# Shaping a minibinder for a Pelagibacterium histidine kinase

The target is a histidine kinase from Pelagibacterium, possibly a single domain of it. The site is almost entirely helical, with nonpolar side chains bordered by charged ones, mostly acidic.

Target sequence: MNPFTTDRQIQDVASDVRHELFILSALLVSLEICSDVQFENCAEEATSLIIVARERLGVLLTHADNAVAGMGGAA

Starting minibinder, 91 residues: MEEQKRNLKRLEDLLEDDPNDKSLINLLVVMYFVSANKYYKDKKNKEALEYVKKSLEYYKRFERIYGDDPASGLTGIKKKIEEKLKELENQ

Here is the predicted structure of the unmutated complex.
Amino acid sequence: MNPFTTDRQIQDVASDVRHELFILSALLVSLEICSDVQFENCAEEATSLIIVARERLGVLLTHADNAVAGMGGAA
Amino acid sequence: MEEQKRNLKRLEDLLEDDPNDKSLINLLVVMYFVSANKYYKDKKNKEALEYVKKSLEYYKRFERIYGDDPASGLTGIKKKIEEKLKELENQ
């Protein structure tokens, strides 16, 4: 096992995870604004934000699964 | 709103790295529109107009690449964007 190669793979996964967490955080700020500003007239906005949130969570889970497989696959 | 401006800039930077990211384009449409409504409520009509125009630009980008996708949740939002744009242009 090459520890330098493993360290670079960990850094790449961490960067991908950080980007997805930022996207979800920004999405939640927007949902808060929608709820505060538009409350009863924000159904379309909230629905679209929820759809995006589910898609980005799927991407995040894929990154996590790949990291686990990489760590467990090469003994 | 300063946090929202930083978030939008950072999201646009991420989109430049993957310009056809479907859900990111979708997110930018909604974020600009929601932020425009906040500016409008705060009587900042210049900023509201700028953000509505940005929202429409990203909507047209989404539509150009992916068509009218009912699974995106954007169909009803297009009408709201166009109505807000007309309202702001008449002021």

All structures and binding effects here are computed, not measured, and may be mistaken. Each variant changes the binder and is compared with the working design, the best one so far.

## Tyrosine in place of Ala71

Binder Ala71, in a loop, only grazes target Ile51. Is the tyrosine variant worse at binding than the working design?

Prediction: No, they are comparable, and alanine stays.

Tyrosine also only grazes Ile51, so its ring seems to find little to lie against.

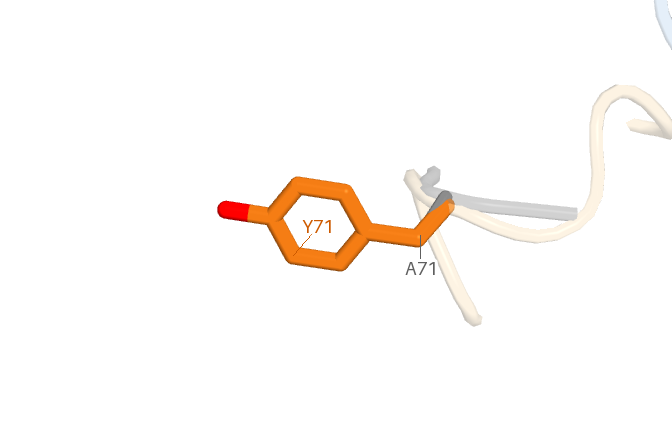
Tyrosine in place of binder Ala71, old side chain gray and new orange, with no target residue (blue in other close-ups) near enough to draw. In every panel, a dashed line is a polar contact in that particular model; the text follows the consensus of the predictions, so the two can differ.

## Glutamate in place of Asp21, methionine in place of Val34

Binder Asp21, in a loop, forms a salt bridge with target Arg56. Val34, on binder helix 2, meets target Ile33, Cys34 and Glu45. Keep or toss this pair?

Prediction: Toss; binding worsens.

Glutamate retains the bridge, and methionine adds target Cys42. Elsewhere, contacts with target Ile23, Gln38 and Glu55 are lost. The longer side chains may shift the fit, though neither can be singled out.

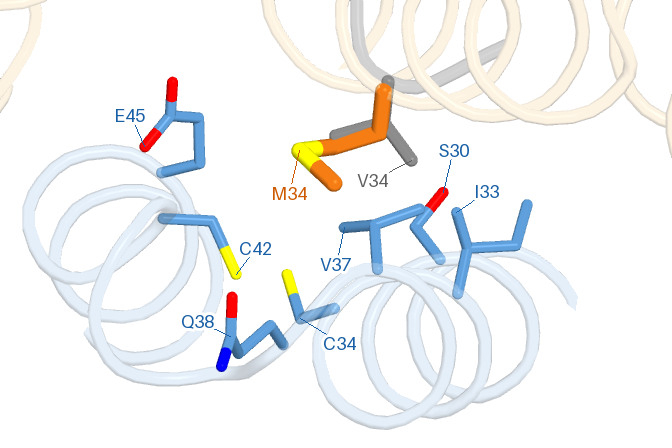
Methionine in place of binder Val34, with target Ile33, Cys34, Cys42 and Glu45.

## Glutamine in place of Arg10

Arg10, on binder helix 1, touches target Phe22 near the like charge of target Arg18. With glutamine here, would the complex be more or less stable?

Prediction: About equally stable, so arginine remains.

Glutamine keeps the Phe22 contact and removes the charge, suggesting that the repulsion costs little.

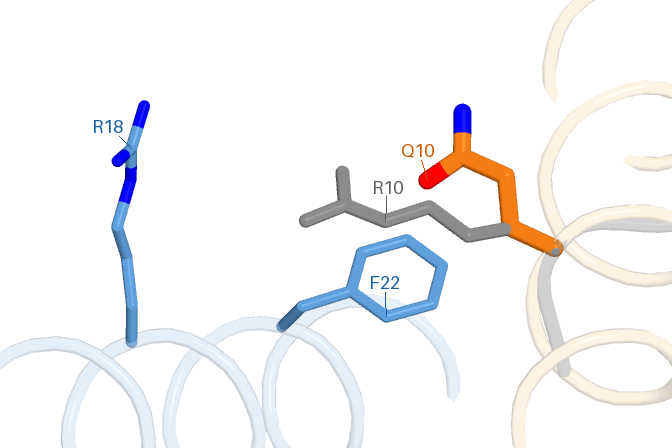
Glutamine in place of binder Arg10, with target Arg18 and Phe22.

## Tyrosine in place of Phe33, arginine in place of Lys80

Phe33, on binder helix 2, rests against target Glu45. Lys80, on binder helix 4, hydrogen-bonds to target Asn41 and forms salt bridges with Glu44 and Glu45. Is this variant a poorer binder than the working design?

Prediction: Yes, poorer, and it is set aside.

Tyrosine still meets Glu45. Arginine keeps the bridges and the bond to Asn41's backbone, but loses the bond to its side chain. Either larger residue may disturb this polar cluster.

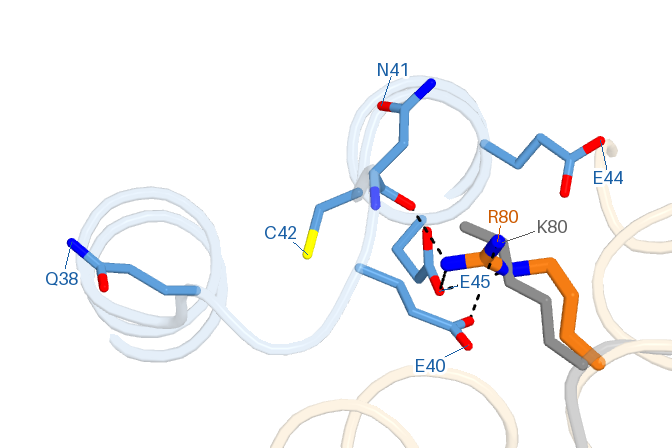
Arginine in place of binder Lys80, with target Asn41, Glu44 and Glu45.

## Lysine in place of Ser23, glutamate in place of Lys41

On binder helix 2, Ser23 touches target Glu55 and hydrogen-bonds to target Arg56, while Lys41 meets target Val37. Are these changes likely to strengthen binding?

Prediction: No, they probably weaken it greatly, and both are dropped.

The new lysine pairs with Glu55 but loses the Arg56 bond, and glutamate still touches Val37. Lysine may be too bulky here, or glutamate may be unwelcome near target Asp36.

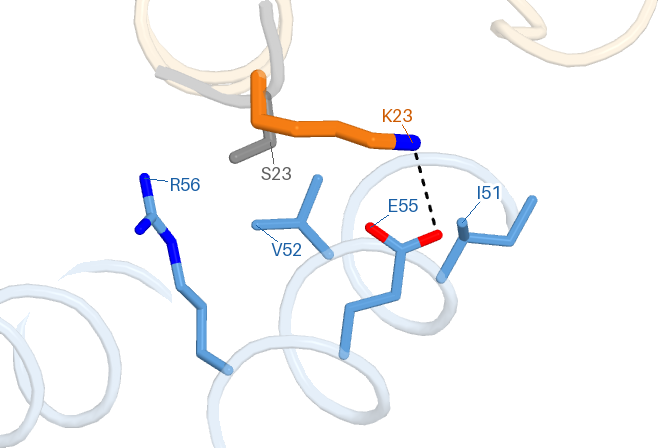
Lysine in place of binder Ser23, with target Val52, Glu55 and Arg56.

## Glutamine in place of Asp21, glutamate in place of Ser72

In the binder's loops, Asp21 pairs with target Arg56, and Ser72 makes a backbone hydrogen bond to target Ser48. Does this variant bind worse than the working design?

Prediction: Yes, worse, so neither change is kept.

Glutamine hardly reaches Arg56. Glutamate preserves the backbone bond but sits near target Glu55. The lost salt bridge, the new repulsion or both could be responsible.

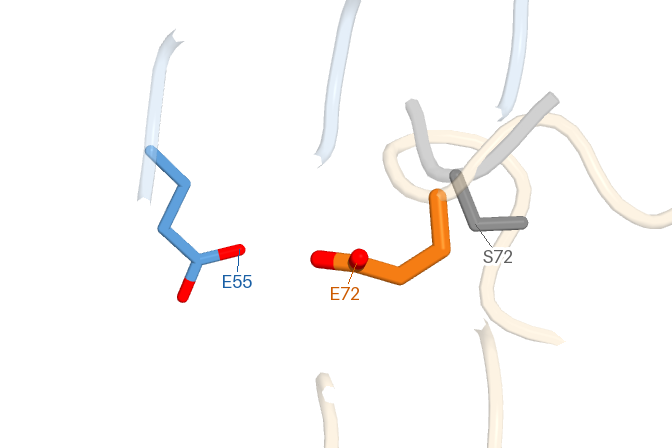
Glutamate in place of binder Ser72, with target Glu55.

## Lysine in place of Leu27, phenylalanine in place of Leu74

Leu27, on binder helix 2, lies against the target's own Leu27. Leu74, on binder helix 4, skims target Ser48. For binding, keep or toss?

Prediction: Toss; binding worsens sharply.

Lysine contacts target Ile23 and Leu27, phenylalanine settles against Ser48, and binder Asp21 loses its salt bridge. Burying a charge among nonpolar residues is a likely cost, although phenylalanine may contribute.

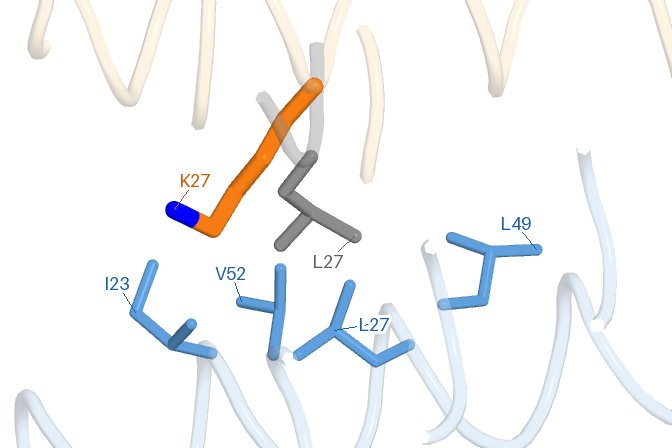
Lysine in place of binder Leu27, with target Ile23, Leu27, Leu49 and Val52.

## Leucine in place of Ser72

Binder Ser72 holds target Ser48 through a backbone hydrogen bond. Would leucine make the complex more or less stable?

Prediction: About equally stable, and serine stays.

The bond survives, as it does with glutamate, presumably because it needs no particular side chain.

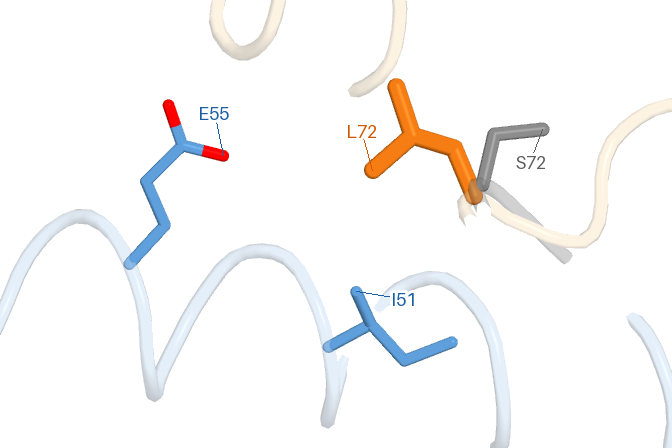
Leucine in place of binder Ser72, with target Ile51 and Glu55.

## Leucine in place of Asn7, methionine in place of Leu14

On binder helix 1, Asn7 touches target Phe22 and Ala26, while Leu14 covers target His19, Phe22 and Ile23. Does this pair make a poorer binder?

Prediction: Yes, a poorer one, and the working design stands.

Those contacts persist and leucine adds target Val29, but binder Gln4 loses its hydrogen bond to target Ser30, and binder Leu24 leaves Ile23. The contacts give no clear cause.

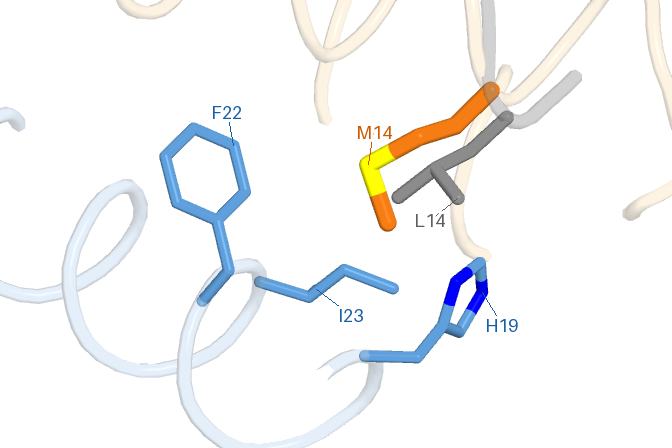
Methionine in place of binder Leu14, with target His19, Phe22 and Ile23.

## Methionine in place of Leu11, valine in place of Ala71

Leu11, on binder helix 1, meets target Phe22 and Ile23, and binder Ala71 brushes target Ile51. Is stronger binding likely with these changes?

Prediction: No, they are probably neutral, and neither is adopted.

Both new residues repeat the old contacts. Methionine appears to be an adequate nonpolar stand-in for this leucine.

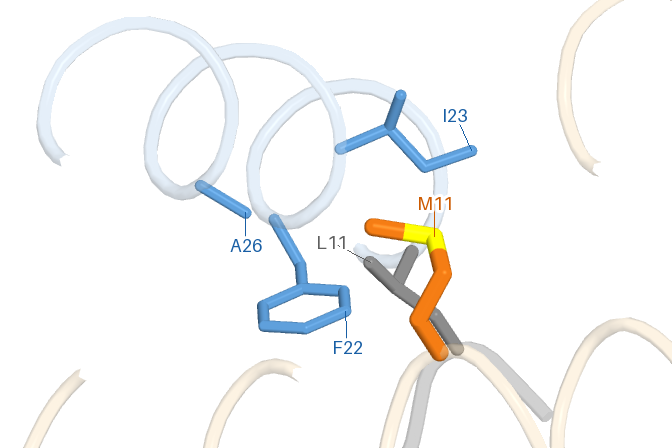
Methionine in place of binder Leu11, with target Phe22, Ile23 and Ala26.

## Glutamine in place of Leu24

Leu24, on binder helix 2, leans on target Ile23. Is the glutamine variant worse at binding than the working design?

Prediction: Yes, worse, so leucine stays.

Glutamine keeps that contact and hydrogen-bonds to target His19, but binder Leu11 and Leu14 lose touch with Ile23. A polar amide probably unsettles this nonpolar cluster by more than its bond repays.

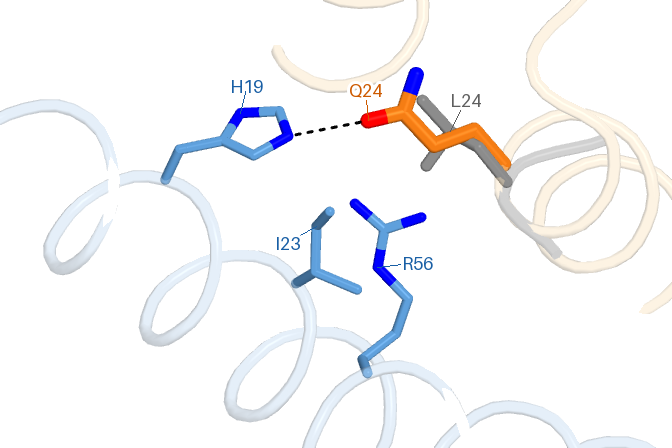
Glutamine in place of binder Leu24, with target His19, Ile23 and Arg56.

## Glutamate in place of Gln4, phenylalanine in place of Arg10

On binder helix 1, Gln4 hydrogen-bonds to target Ser30 and touches target Ile33, while Arg10 meets target Phe22. Keep or toss the pair?

Prediction: Either; binding is about the same, and the working design stands.

Glutamate retains Ile33 but loses the Ser30 bond, and phenylalanine adds target His19. The effects may be small, or they may cancel.

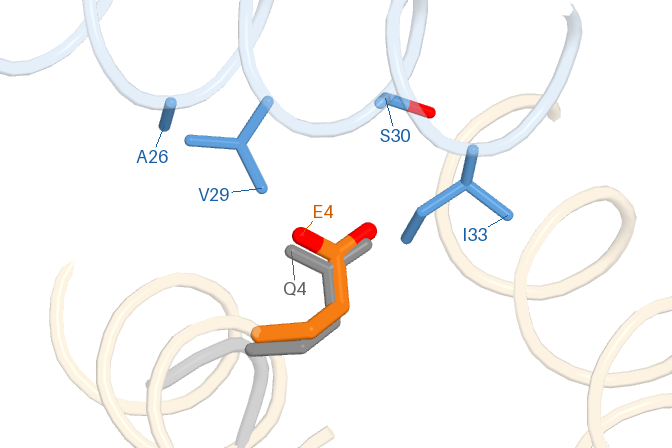
Glutamate in place of binder Gln4, with target Val29, Ser30 and Ile33.

## Glutamate in place of Ser23

Binder Ser23 sits against target Glu55 while hydrogen-bonding to target Arg56. With glutamate here, would the complex be more or less stable?

Prediction: Much less stable, and the change is dropped.

Glutamate gains a salt bridge with Arg56 but presses its charge close to Glu55. Since the lysine-containing variant also fares badly, a long charged side chain seems ill suited to these oppositely charged neighbours.

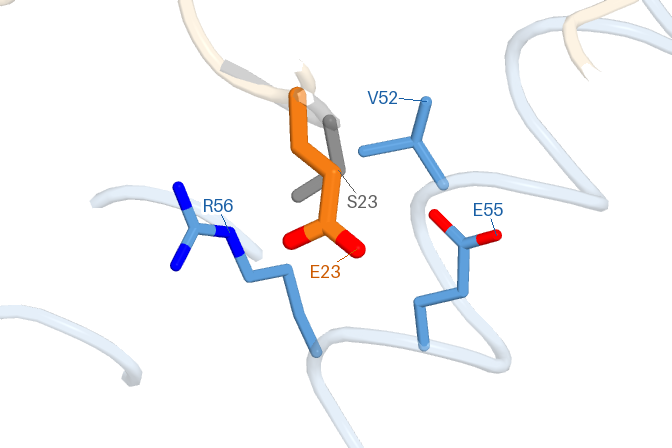
Glutamate in place of binder Ser23, with target Val52, Glu55 and Arg56.

## Lysine in place of Arg10, leucine in place of Lys41

Binder Arg10 touches target Phe22, and binder Lys41 touches target Val37. Is this variant a poorer binder than the working design?

Prediction: No, an equivalent one, and it is not carried forward.

Both contacts remain, and lysine avoids the close approach to target Arg18. These positions appear tolerant, perhaps because various carbon chains can supply such contacts.

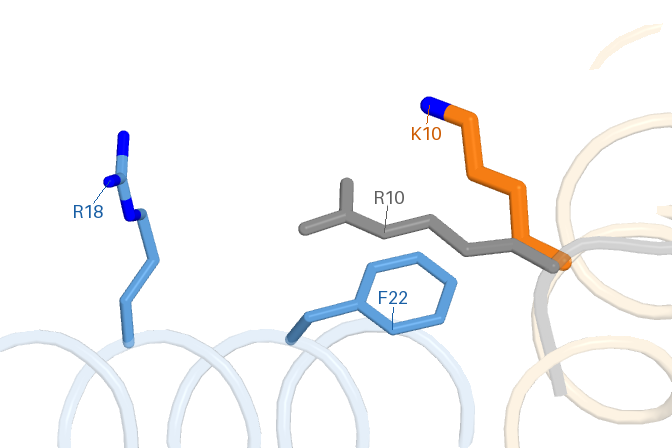
Lysine in place of binder Arg10, with target Arg18 and Phe22.

## Methionine in place of Leu27

Binder Leu27 faces target Leu27 in the site's nonpolar middle. Is methionine likely to strengthen binding?

Prediction: No, it is probably neutral, so leucine remains.

Methionine also reaches target Ile23, Ala26 and Val52, but binder Leu11 leaves Ile23 and binder Met31 leaves Ala26. The packing may simply be redistributed.

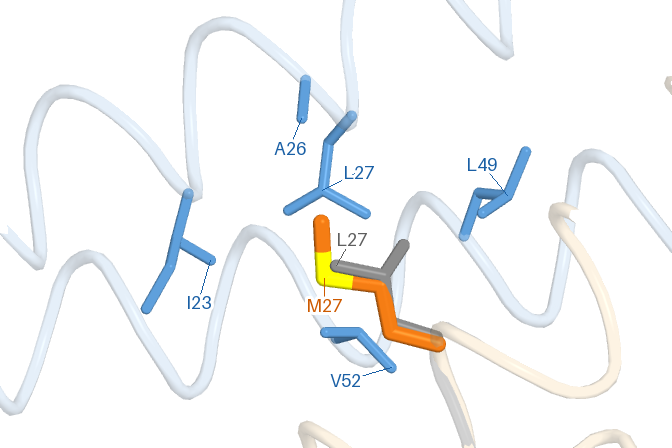
Methionine in place of binder Leu27, with target Ile23, Ala26, Leu27 and Val52.

## Methionine in place of Asn37

Asn37, on binder helix 2, touches and hydrogen-bonds to target Gln38. Is the methionine variant worse at binding than the working design?

Prediction: No, it is better, and it becomes the working design.

Methionine trades Gln38 for contact with target Glu45. Binder Lys38 gains target Ile33 and a salt bridge with target Asp36. That bridge also appears in unimproved variants, so methionine's own packing is the likelier explanation.

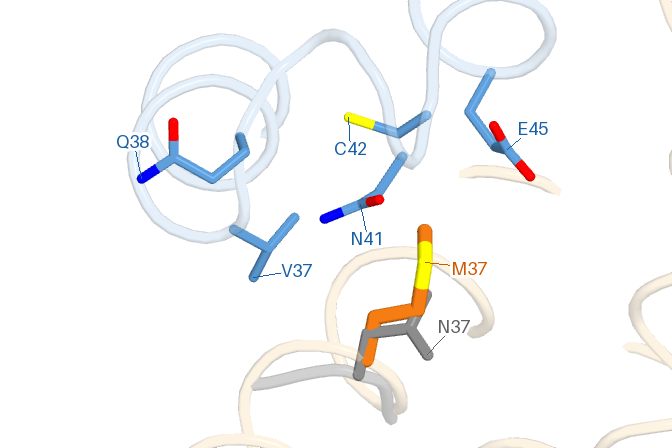
Methionine in place of binder Asn37, with target Gln38, Cys42 and Glu45.

## Phenylalanine in place of Leu14, alanine in place of Met31

Binder Leu14 contacts target His19, Phe22 and Ile23, and Met31, on binder helix 2, contacts target Ala26. For binding, keep or toss these changes?

Prediction: Keep; binding improves, and both join Met37 in the working design.

Phenylalanine retains leucine's partners, while alanine just skims target Ser30. Binder Leu11 now reaches Ala26, and binder Val34 reaches Ser30, although binder Lys41 loses a salt bridge with target Asp36. The ring may suit its aromatic neighbours, and alanine may let the helices settle closer. Neither change is tested alone.

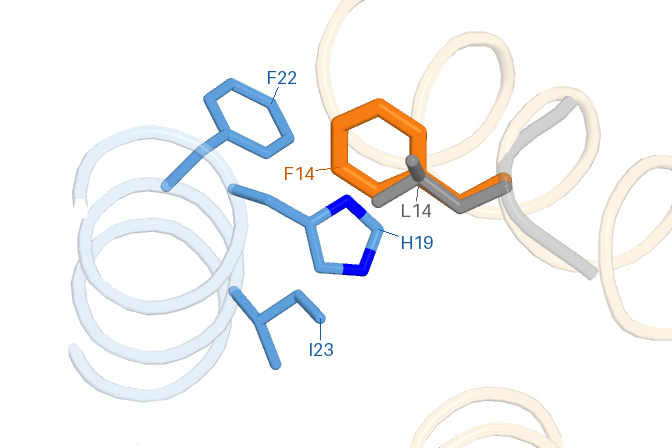
Phenylalanine in place of binder Leu14, with target His19, Phe22 and Ile23.

## Proline in place of Ser23

Binder Ser23, near the start of helix 2, still touches target Glu55 and bonds to target Arg56. Would proline leave the complex more or less stable?

Prediction: Less stable, so serine stays.

Proline keeps the Glu55 contact but has no hydroxyl to offer Arg56. Taken together, the changes here suggest a need for a small, uncharged hydrogen-bonding side chain.

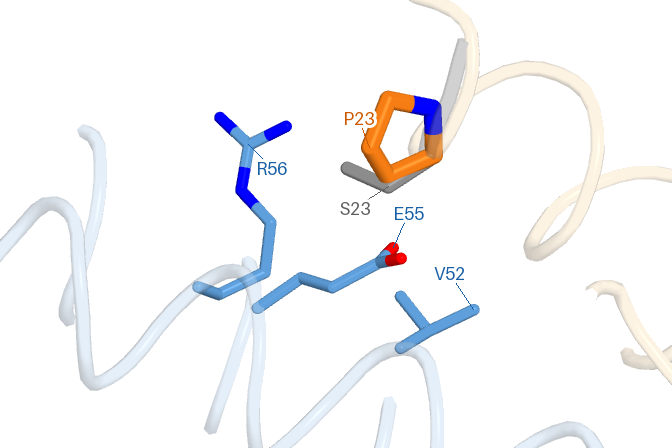
Proline in place of binder Ser23, with target Val52, Glu55 and Arg56.

## Tryptophan in place of Ser35, phenylalanine in place of Lys38

On binder helix 2, Ser35 scarcely reaches target Ile33. Binder Lys38 touches target Ile33, Asp36 and Val37, forming a salt bridge with Asp36. Is this variant a poorer binder than the working design?

Prediction: Yes, poorer, and neither change is kept.

Both rings meet Ile33 and phenylalanine retains Val37, but the bridge disappears. Binder Gln4 also loses target Val29, Ser30 and Ile33, suggesting that the added bulk crowds helix 1 away.

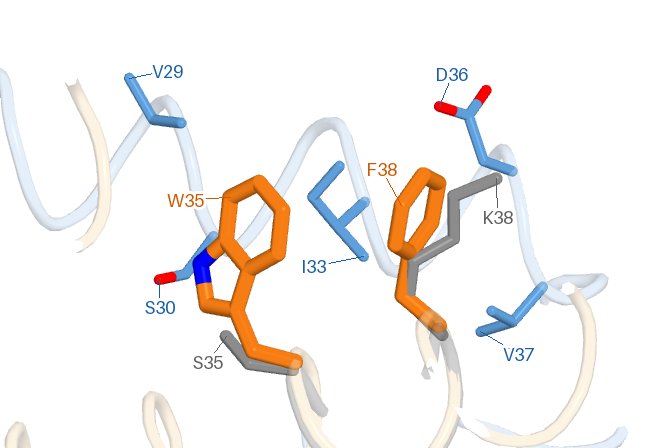
Phenylalanine in place of binder Lys38 and tryptophan in place of binder Ser35, with target Ile33, Asp36 and Val37.

## The final design

The best design overall has phenylalanine in place of Leu14, alanine in place of Met31 and methionine in place of Asn37. It is predicted to bind far better than the starting design, and its interface is modelled with confidence.

Final sequence: MEEQKRNLKRLEDFLEDDPNDKSLINLLVVAYFVSAMKYYKDKKNKEALEYVKKSLEYYKRFERIYGDDPASGLTGIKKKIEEKLKELENQ

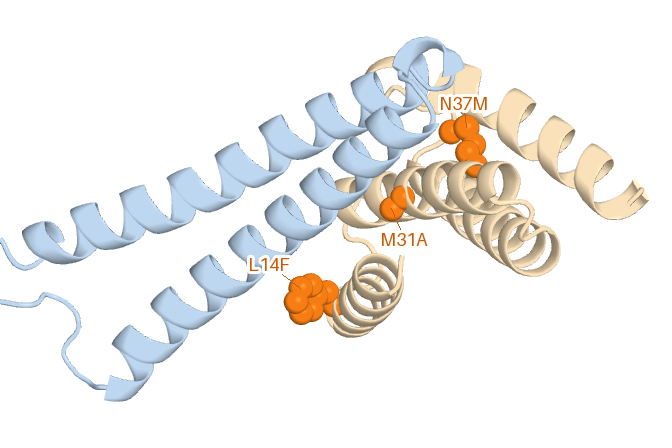
The whole final complex, with the target pale blue, the binder pale orange and side chains that differ from the start as orange spheres.

## What this target wants from a binder

The predictions favor a nonpolar centre. Binder Leu11 and Phe14 cover the patch around target Phe22 and Ile23, while binder Leu27, Val30, Phe33, Val34 and Met37 line the helix 2 face. Methionine is favored over asparagine at binder position 37, and phenylalanine at 14 is favored together with alanine at 31.

Around that centre, the favored design keeps small, neutral Ser23 and acidic Asp21 beside target Arg56. Binder Lys38 pairs with target Asp36, and binder Lys80 with target Glu44 and Glu45. Binder positions 10 and 71 accept varied side chains without predicted gain.

The predictions argue against charge or proline at binder position 23 and a polar amide at 24. Less certainly, because the changes come in pairs, they disfavor charge at 27, losing the acid at 21 while adding one at 72, and large rings at 35 and 38. An added hydrogen bond or salt bridge does not by itself improve predicted binding, so each side chain needs to suit all of its neighbours.